Student: The binder covers a strand, a helix and nearby loops on TsaE, a tRNA threonylcarbamoyladenosine biosynthesis protein from an Actinomycetes bacterium.

The target is: MGQPGELTLVTHGPKETRAAAAQIATLLQPRDIVLLSGELGSGKTVFVQGLAAGLGVNERVTSPTFTLARRYAATIPLVHVDVYRLDRVQELFDLGLDEFGDDAVLAVEWGDAVSSHLPGDRLEVELAMTGPDRAKDDDRFVTMTLQGRSWWRRRDALLAMLTGVWQ

The starting 65-residue minibinder is: MSKLLLKLIEKFREMLENVGLPLEKFRYDLVKYNGKVYLEVERKGFPKVYIKVPEDLVAEVEAIQ

Modelled complex:
Amino acid sequence: MGQPGELTLVTHGPKETRAAAAQIATLLQPRDIVLLSGELGSGKTVFVQGLAAGLGVNERVTSPTFTLARRYAATIPLVHVDVYRLDRVQELFDLGLDEFGDDAVLAVEWGDAVSSHLPGDRLEVELAMTGPDRAKDDDRFVTMTLQGRSWWRRRDALLAMLTGVWQ
Amino acid sequence: MSKLLLKLIEKFREMLENVGLPLEKFRYDLVKYNGKVYLEVERKGFPKVYIKVPEDLVAEVEAIQ
């Protein structure tokens, strides 16, 4: 119900956004759900490219334009979903999870539209061009909201990783 | 560092130490944005991180004033 933690990271360009996402990917587990939100051009697909790199995906990651979802092979596979109709989202999760297996991380662009239909355990990621600091043209504010007990347990590791303490 | 920031860091001390964010290694500041309070955390060579301060903790610290 409540928001147990909210962290915002400032990135300076798409390379940093991908690098941050790749680091976050080291905390992902099978069956994790990552919900992405933000305006067009905010960097949602860039963030997914970073997750894919961190999971060891060897092929080019692009938005799944006509298929709604695409599966990428890796040690923990990545299923990338881009849905623009709410009435198809529940059907996709019901059928797509079985079809894509229960071994994968699910990354869903436009995730605020699906939040009421998903399990409570998830990472919510918002990409914005404005935030609590002055922004330059290529800056992004990557806000992560940790939903559910399994993500709350990962909060300290996530914060330590984002601040560079693990190095 | 303001008295308010120091009081807030002291209340957060255990969490900061658990994740390796000792006061002397990082720059800390308080930032208000859209009616919320954030702890800004910065270390040279790493991106800035903003940690949302829970509303009840903000109220508790403000009540001490």

How do they meet?

Tutor: The binder's third strand pairs with target E6, T8 and V10. Its sheet also covers the target loop around P132 and D133, while its first helix and loops meet the target helix carrying L159 and T163. All structures and binding effects here are computed, not measured.

Student: Call the best binder so far the reference. What happens with Y38->R, R43->V and Y50->T?

Tutor: This mutant is expected to be a far weaker binder. Y50 originally lies against target V10, P132 and D133, and R43 hydrogen-bonds to the backbone of target G164. Shorter side chains probably sacrifice both interactions, but no reliable pose emerges to confirm that.

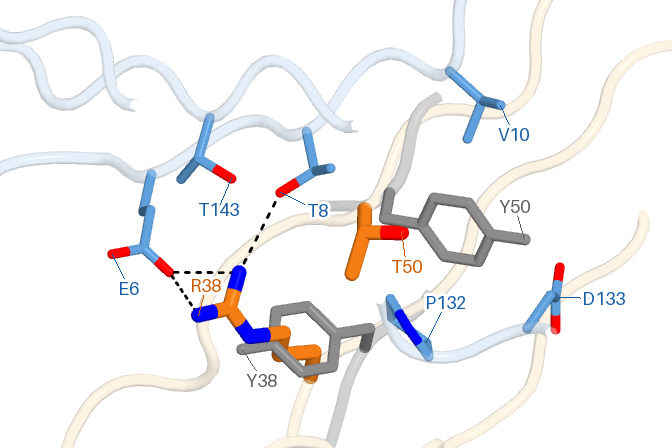
Y50->T and Y38->R near target E6, V10, P132 and D133, with old side chains gray, new ones orange and target residues blue. Throughout, dashed lines are the polar contacts of just the one model drawn; the discussion ignores those that don't recur across predictions.

Student: And Y33->F, R43->K and V49->I?

Tutor: It underperforms in silico. F33 keeps the tyrosine's contacts, but K43 loses the bond to target G164, and position 49 trades target T163 for L9. Lysine may be a poor substitute for arginine's broad hydrogen-bonding tip.

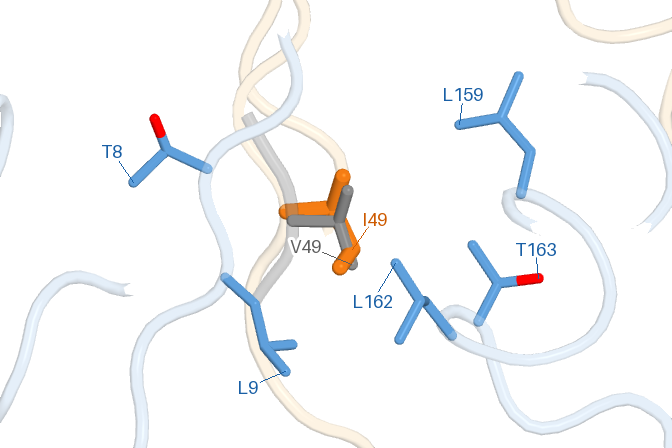
V49->I beside target L9, L162 and T163.

Student: What about V19->M, N34->D and K52->R?

Tutor: This is expected to be a stronger binder, and it becomes the reference. In the first helix, V19 touches target D156 and L159; the longer M19 reaches target D156, A157, A160 and W166. R52 keeps its backbone pairing and adds a salt bridge to target E6. Either could explain the gain, while D34 has no lasting contact.

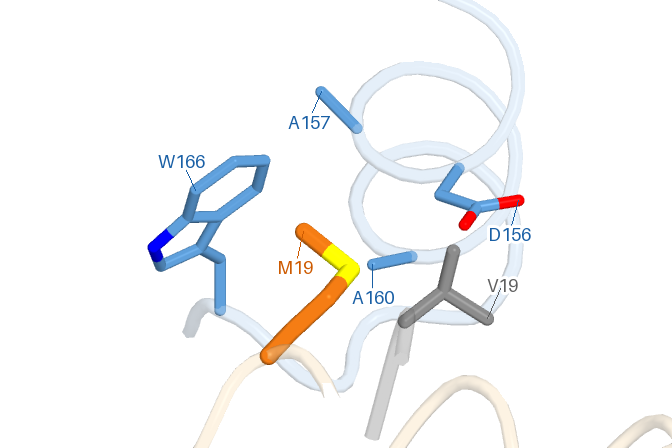
V19->M near target D156, A157, A160 and W166, with the old binder laid onto the new pose.

Student: How do F46->Y and Y50->M fare?

Tutor: They underperform heavily in silico. Y46 adds contact with target T163, but M50, though still paired with target T8, lets go of target V10 and D133. A flexible chain seems to cover this patch less well than a ring.

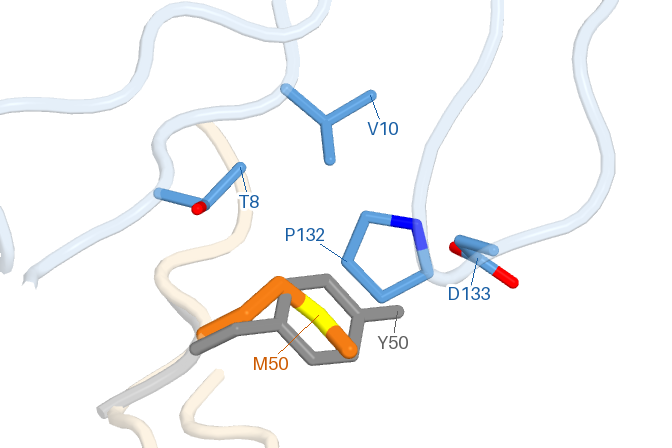
Y50->M beside target T8, V10, P132 and D133.

Student: And M15->F, F26->I and Y50->K?

Tutor: Much weaker binding is expected. In the reference, M15 rests on target D156 and L159, F26 on target T163 and V165, and Y50 across target V10 and P132. The mutant cannot be placed confidently, so the damage is hard to assign.

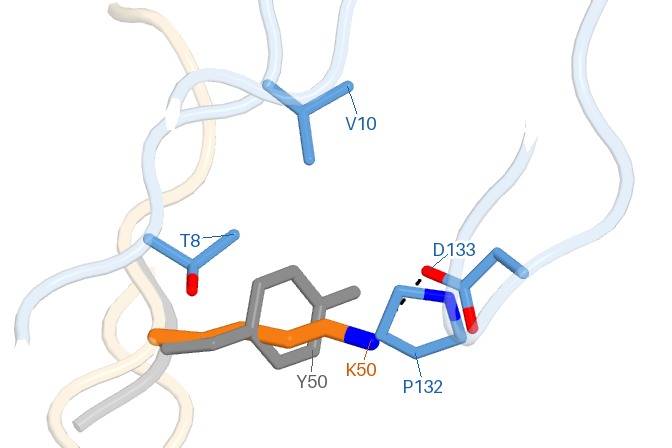
Y50->K near target T8, V10, P132 and D133.

Student: What do K44->E and Y50->F do?

Tutor: They outperform the reference in silico, and both are carried forward. F50 retains the packing on target V10, P132 and D133 while giving up the hydrogen bond to that aspartate. Perhaps that bond does not repay the cost of taking a hydroxyl out of water. E44 makes no stable contact, though its reversed charge could contribute.

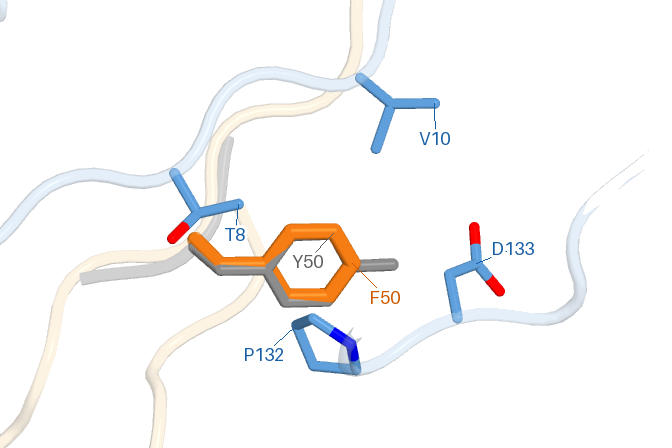
Y50->F beside target T8, V10, P132 and D133.

Student: How about L5->F and L21->V?

Tutor: The mutant is expected to be a much weaker binder. Position 5 stays off the interface. Loop residue 21 goes from grazing target V165 to resting on it, but binder F12 loses target T163 and binder M19 loses target A157, suggesting a less well seated helix.

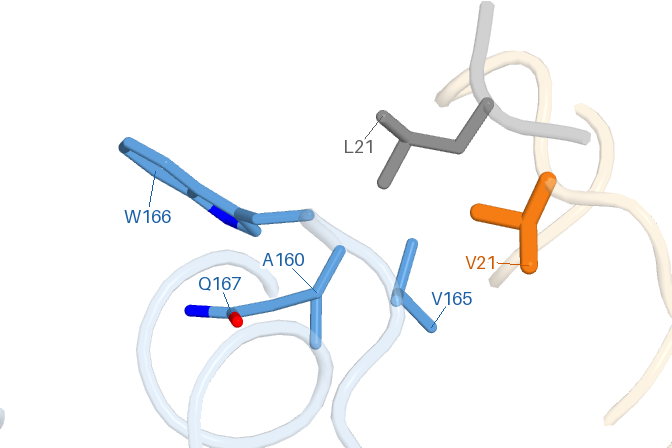
L21->V near target A160, V165, W166 and Q167.

Student: And R13->E, E17->R and F26->M?

Tutor: This combination underperforms in silico. Neither helix edit engages the target. Where F26 covers target T163 and V165, M26 only brushes the threonine, and binder R43 moves its backbone partner from target G164 to T163.

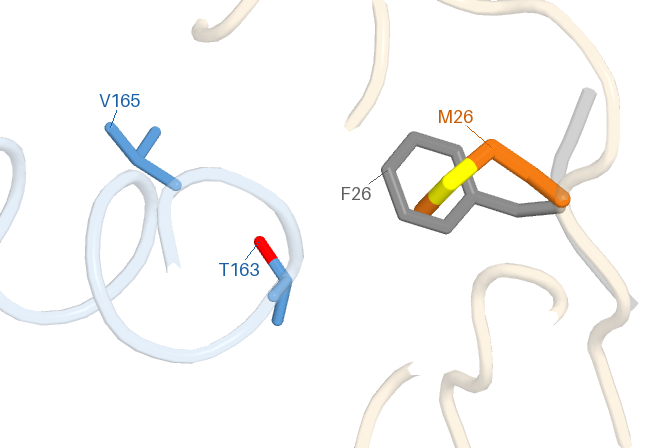
F26->M beside target T163 and V165.

Student: What if F26->M comes with N18->R?

Tutor: Weaker binding is expected again. M26 holds target T163 but loses V165, and R18 only skims target D156. Binder F12 also leaves target L159, as in the previous mutant, so the ring at 26 may support neighboring packing.

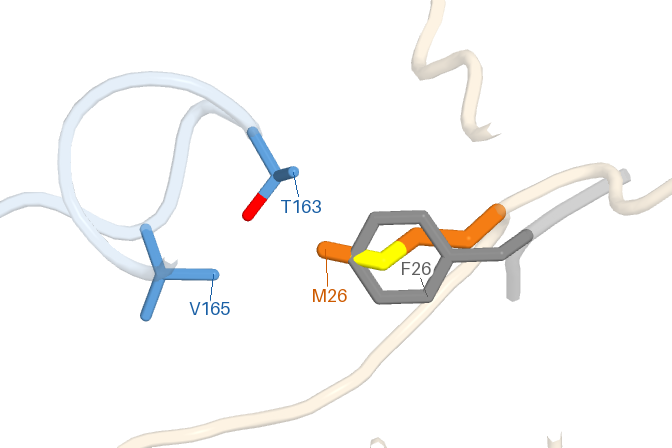
F26->M with target T163 and V165.

Student: What about K11->R and E40->A?

Tutor: In silico, the pair underperforms by a wide margin. A40 removes a negative charge near target D133, which sounds helpful, and position 11 remains out of contact. Yet binder F12 and M19 lose target T163 and A157, respectively. The edited residues' own contacts do not explain this.

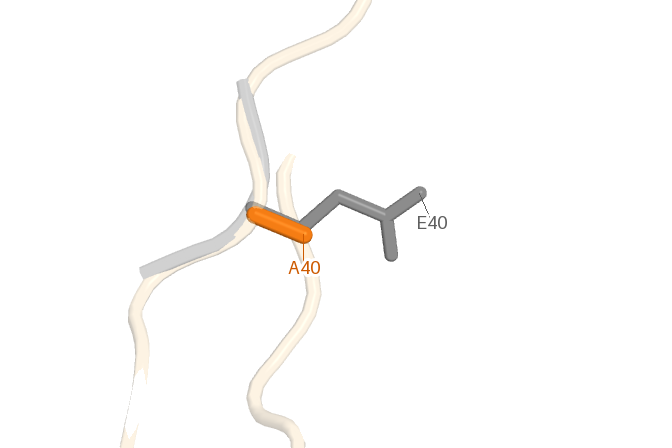
E40->A, with no target residue close enough to draw.

Student: And V31->P, Y33->F and E55->L?

Tutor: A far weaker binder is expected. F33 adds target T130 and L55 stays clear of the interface, but P31 nearly loses valine's contact with target P132. Proline lacks a backbone amide hydrogen and may distort the binder's first strand.

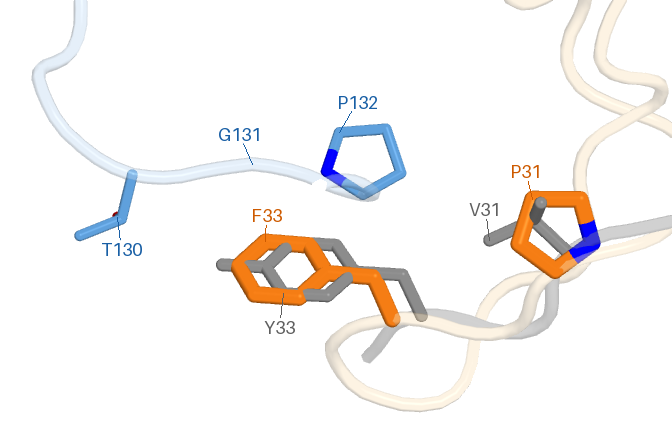
Y33->F and V31->P near target T130, G131 and P132.

Student: How does K11->R do with F26->M?

Tutor: It underperforms severely in silico. Neither new side chain holds the target, the pose moves, and binder F12 and M15 lose contacts on the target helix. The missing ring over target T163 and V165 is the likelier cause.

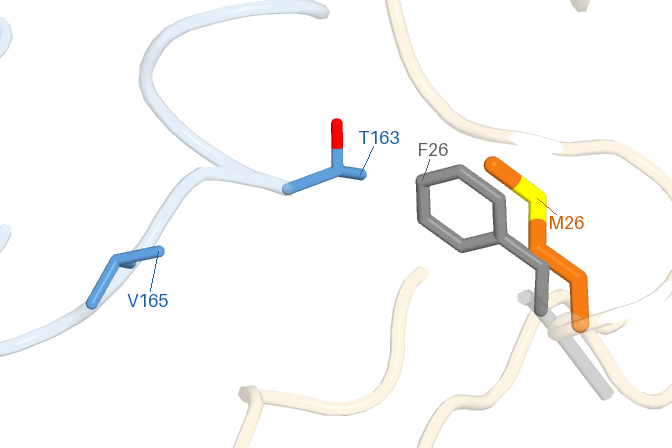
F26->M near target T163 and V165.

Student: And K11->R, R13->E and N18->R?

Tutor: This mutant performs about level in silico, so the reference stays. Positions 11 and 13 remain off the target. R18 gains a salt bridge to target D156, but such pairs often add little when water competes for them.

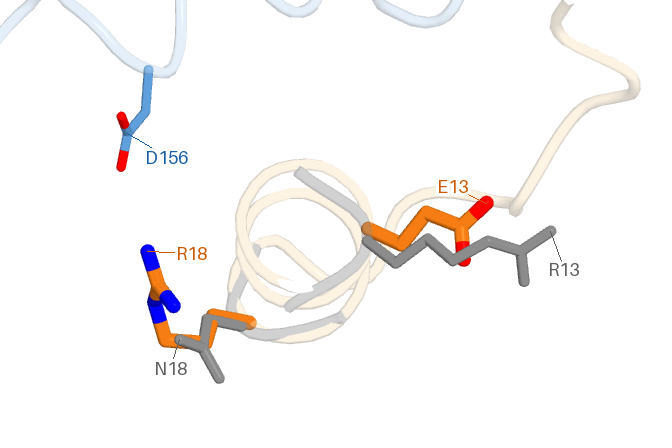
N18->R and R13->E with target D156.

Student: What about K48->Y and F50->Y?

Tutor: Binding is expected to be much weaker. Y48 keeps the backbone bond to target V10 but loses lysine's salt bridge to target D133. Y50 regains its hydrogen bond to that aspartate, which apparently cannot replace the charge pair.

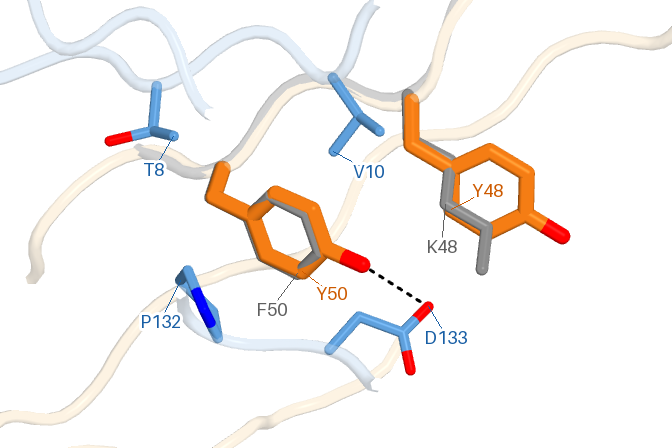
F50->Y and K48->Y beside target T8, V10, P132 and D133.

Student: And F26->Y, Y38->L and K48->R?

Tutor: Together they underperform in silico. R48 preserves the bridge to target D133, and L38 still touches target P132, though binder V31 no longer does. Y26 gains a hydrogen bond to the backbone of target T163 but loses target V165. Lost packing may outweigh the added contacts.

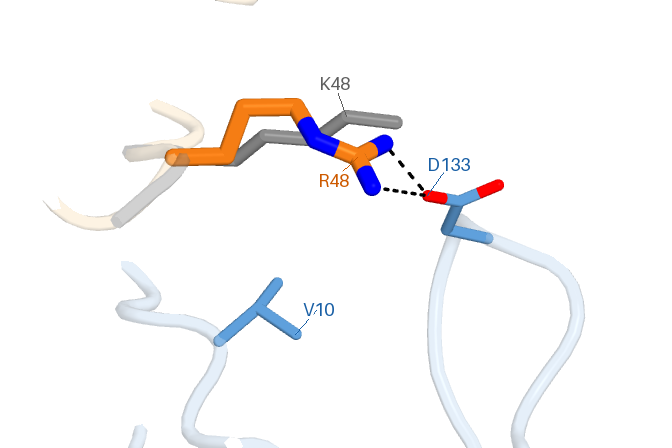
K48->R near target V10 and D133.

Student: How about V31->I, F46->L and K48->H?

Tutor: That is expected to be a far weaker binder. I31 still meets target P132, but L46 only grazes target G164, where phenylalanine sits against it. H48 offers target D133 a hydrogen bond instead of a salt bridge. Histidine is mostly neutral, again suggesting that charge matters here.

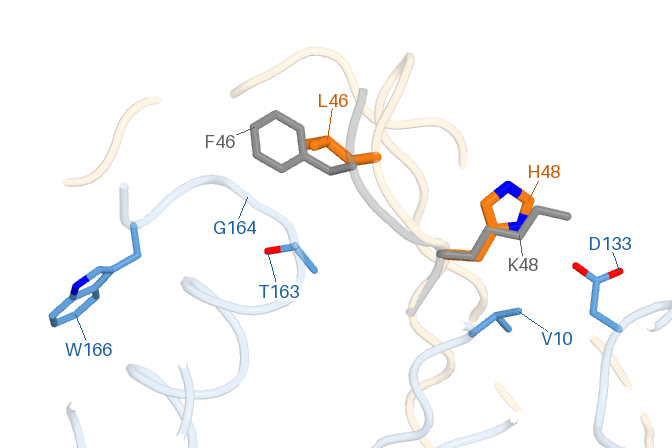
K48->H and F46->L near target V10, D133, T163 and G164.

Student: What do L21->S and K36->G do?

Tutor: They underperform sharply in silico. S21 settles against target V165, while G36 gives up a faint contact with target E6. Despite gains elsewhere, binder M19 loses target A157 and binder Y38 loses target P132. A polar loop residue and a flexible glycine in the second strand may loosen the fold.

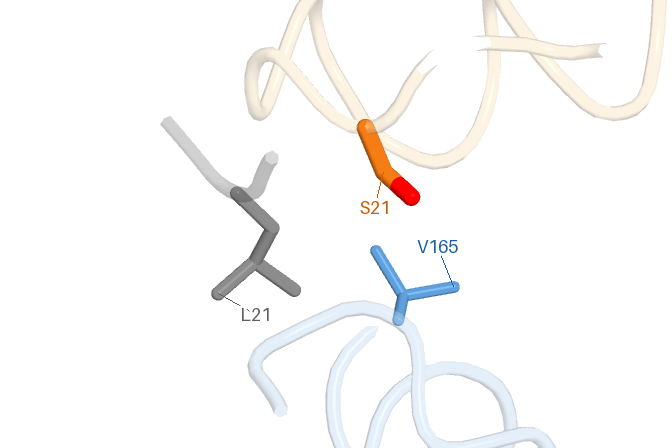
L21->S near target V165, with the old binder laid onto the new pose.

Student: And K11->R with E17->R?

Tutor: Predicted binding is essentially unchanged, and the reference stands. Neither helix position engages the target before or after. This suggests that the earlier losses involving K11->R owe more to its partners, E40->A and F26->M.

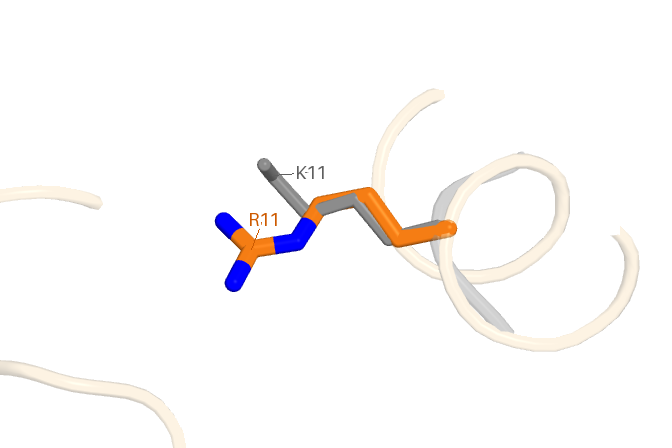
K11->R, with no target residue near enough to draw.

Student: What about P22->F and F46->D?

Tutor: The mutant is expected to be a weaker binder. Position 22 just brushes target V165 either way. D46 retains only glancing contact with target T163 and G164, so a small charged group probably replaces the ring poorly.

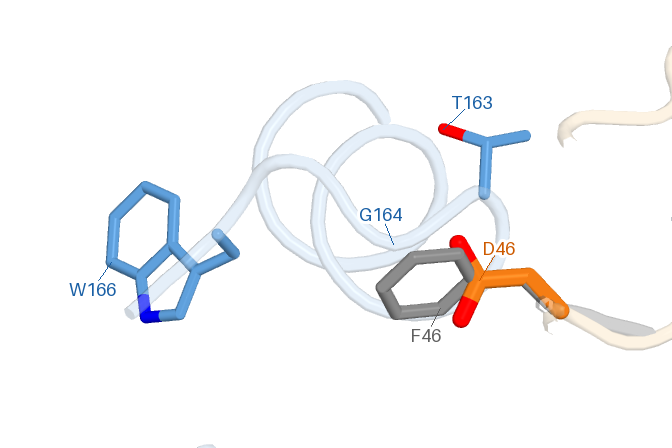
F46->D near target T163, G164 and W166.

Student: Which design comes out best?

Tutor: The one carrying V19->M, N34->D, K52->R, K44->E and Y50->F. It far outperforms the start in silico, with a confidently predicted interface.

Its sequence is: MSKLLLKLIEKFREMLENMGLPLEKFRYDLVKYDGKVYLEVEREGFPKVFIRVPEDLVAEVEAIQ

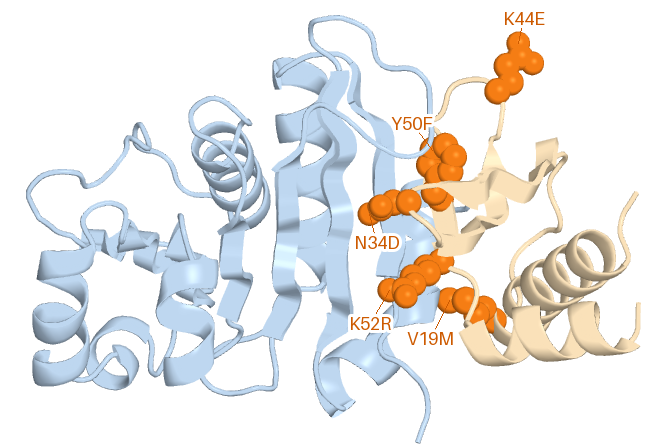
The final complex, with the target pale blue, the binder pale orange and side chains that differ from the start as orange spheres.

Student: So what does this target want from a binder?

Tutor: The predictions favor a strand paired with target E6, T8 and V10, with positive side chains at both ends: binder K48 for target D133 and binder R52 for target E6. Between them belong hydrophobic V49 and I51 and an aromatic ring at 50, phenylalanine in the best design. Binder V31, Y33 and Y38 cover target P132.

Along the target helix, they favor the binder's bulky, nonpolar F12, M15, M19 and F26, with binder R43 and F46 holding target G164. They disfavor removing the rings at 26, 46 or 50, neutralizing 48, shrinking L21 or E40, and putting proline or glycine into the strands. Because the edits come in groups, these preferences are inferences, but preserving the packing generally looks more valuable than adding a polar contact.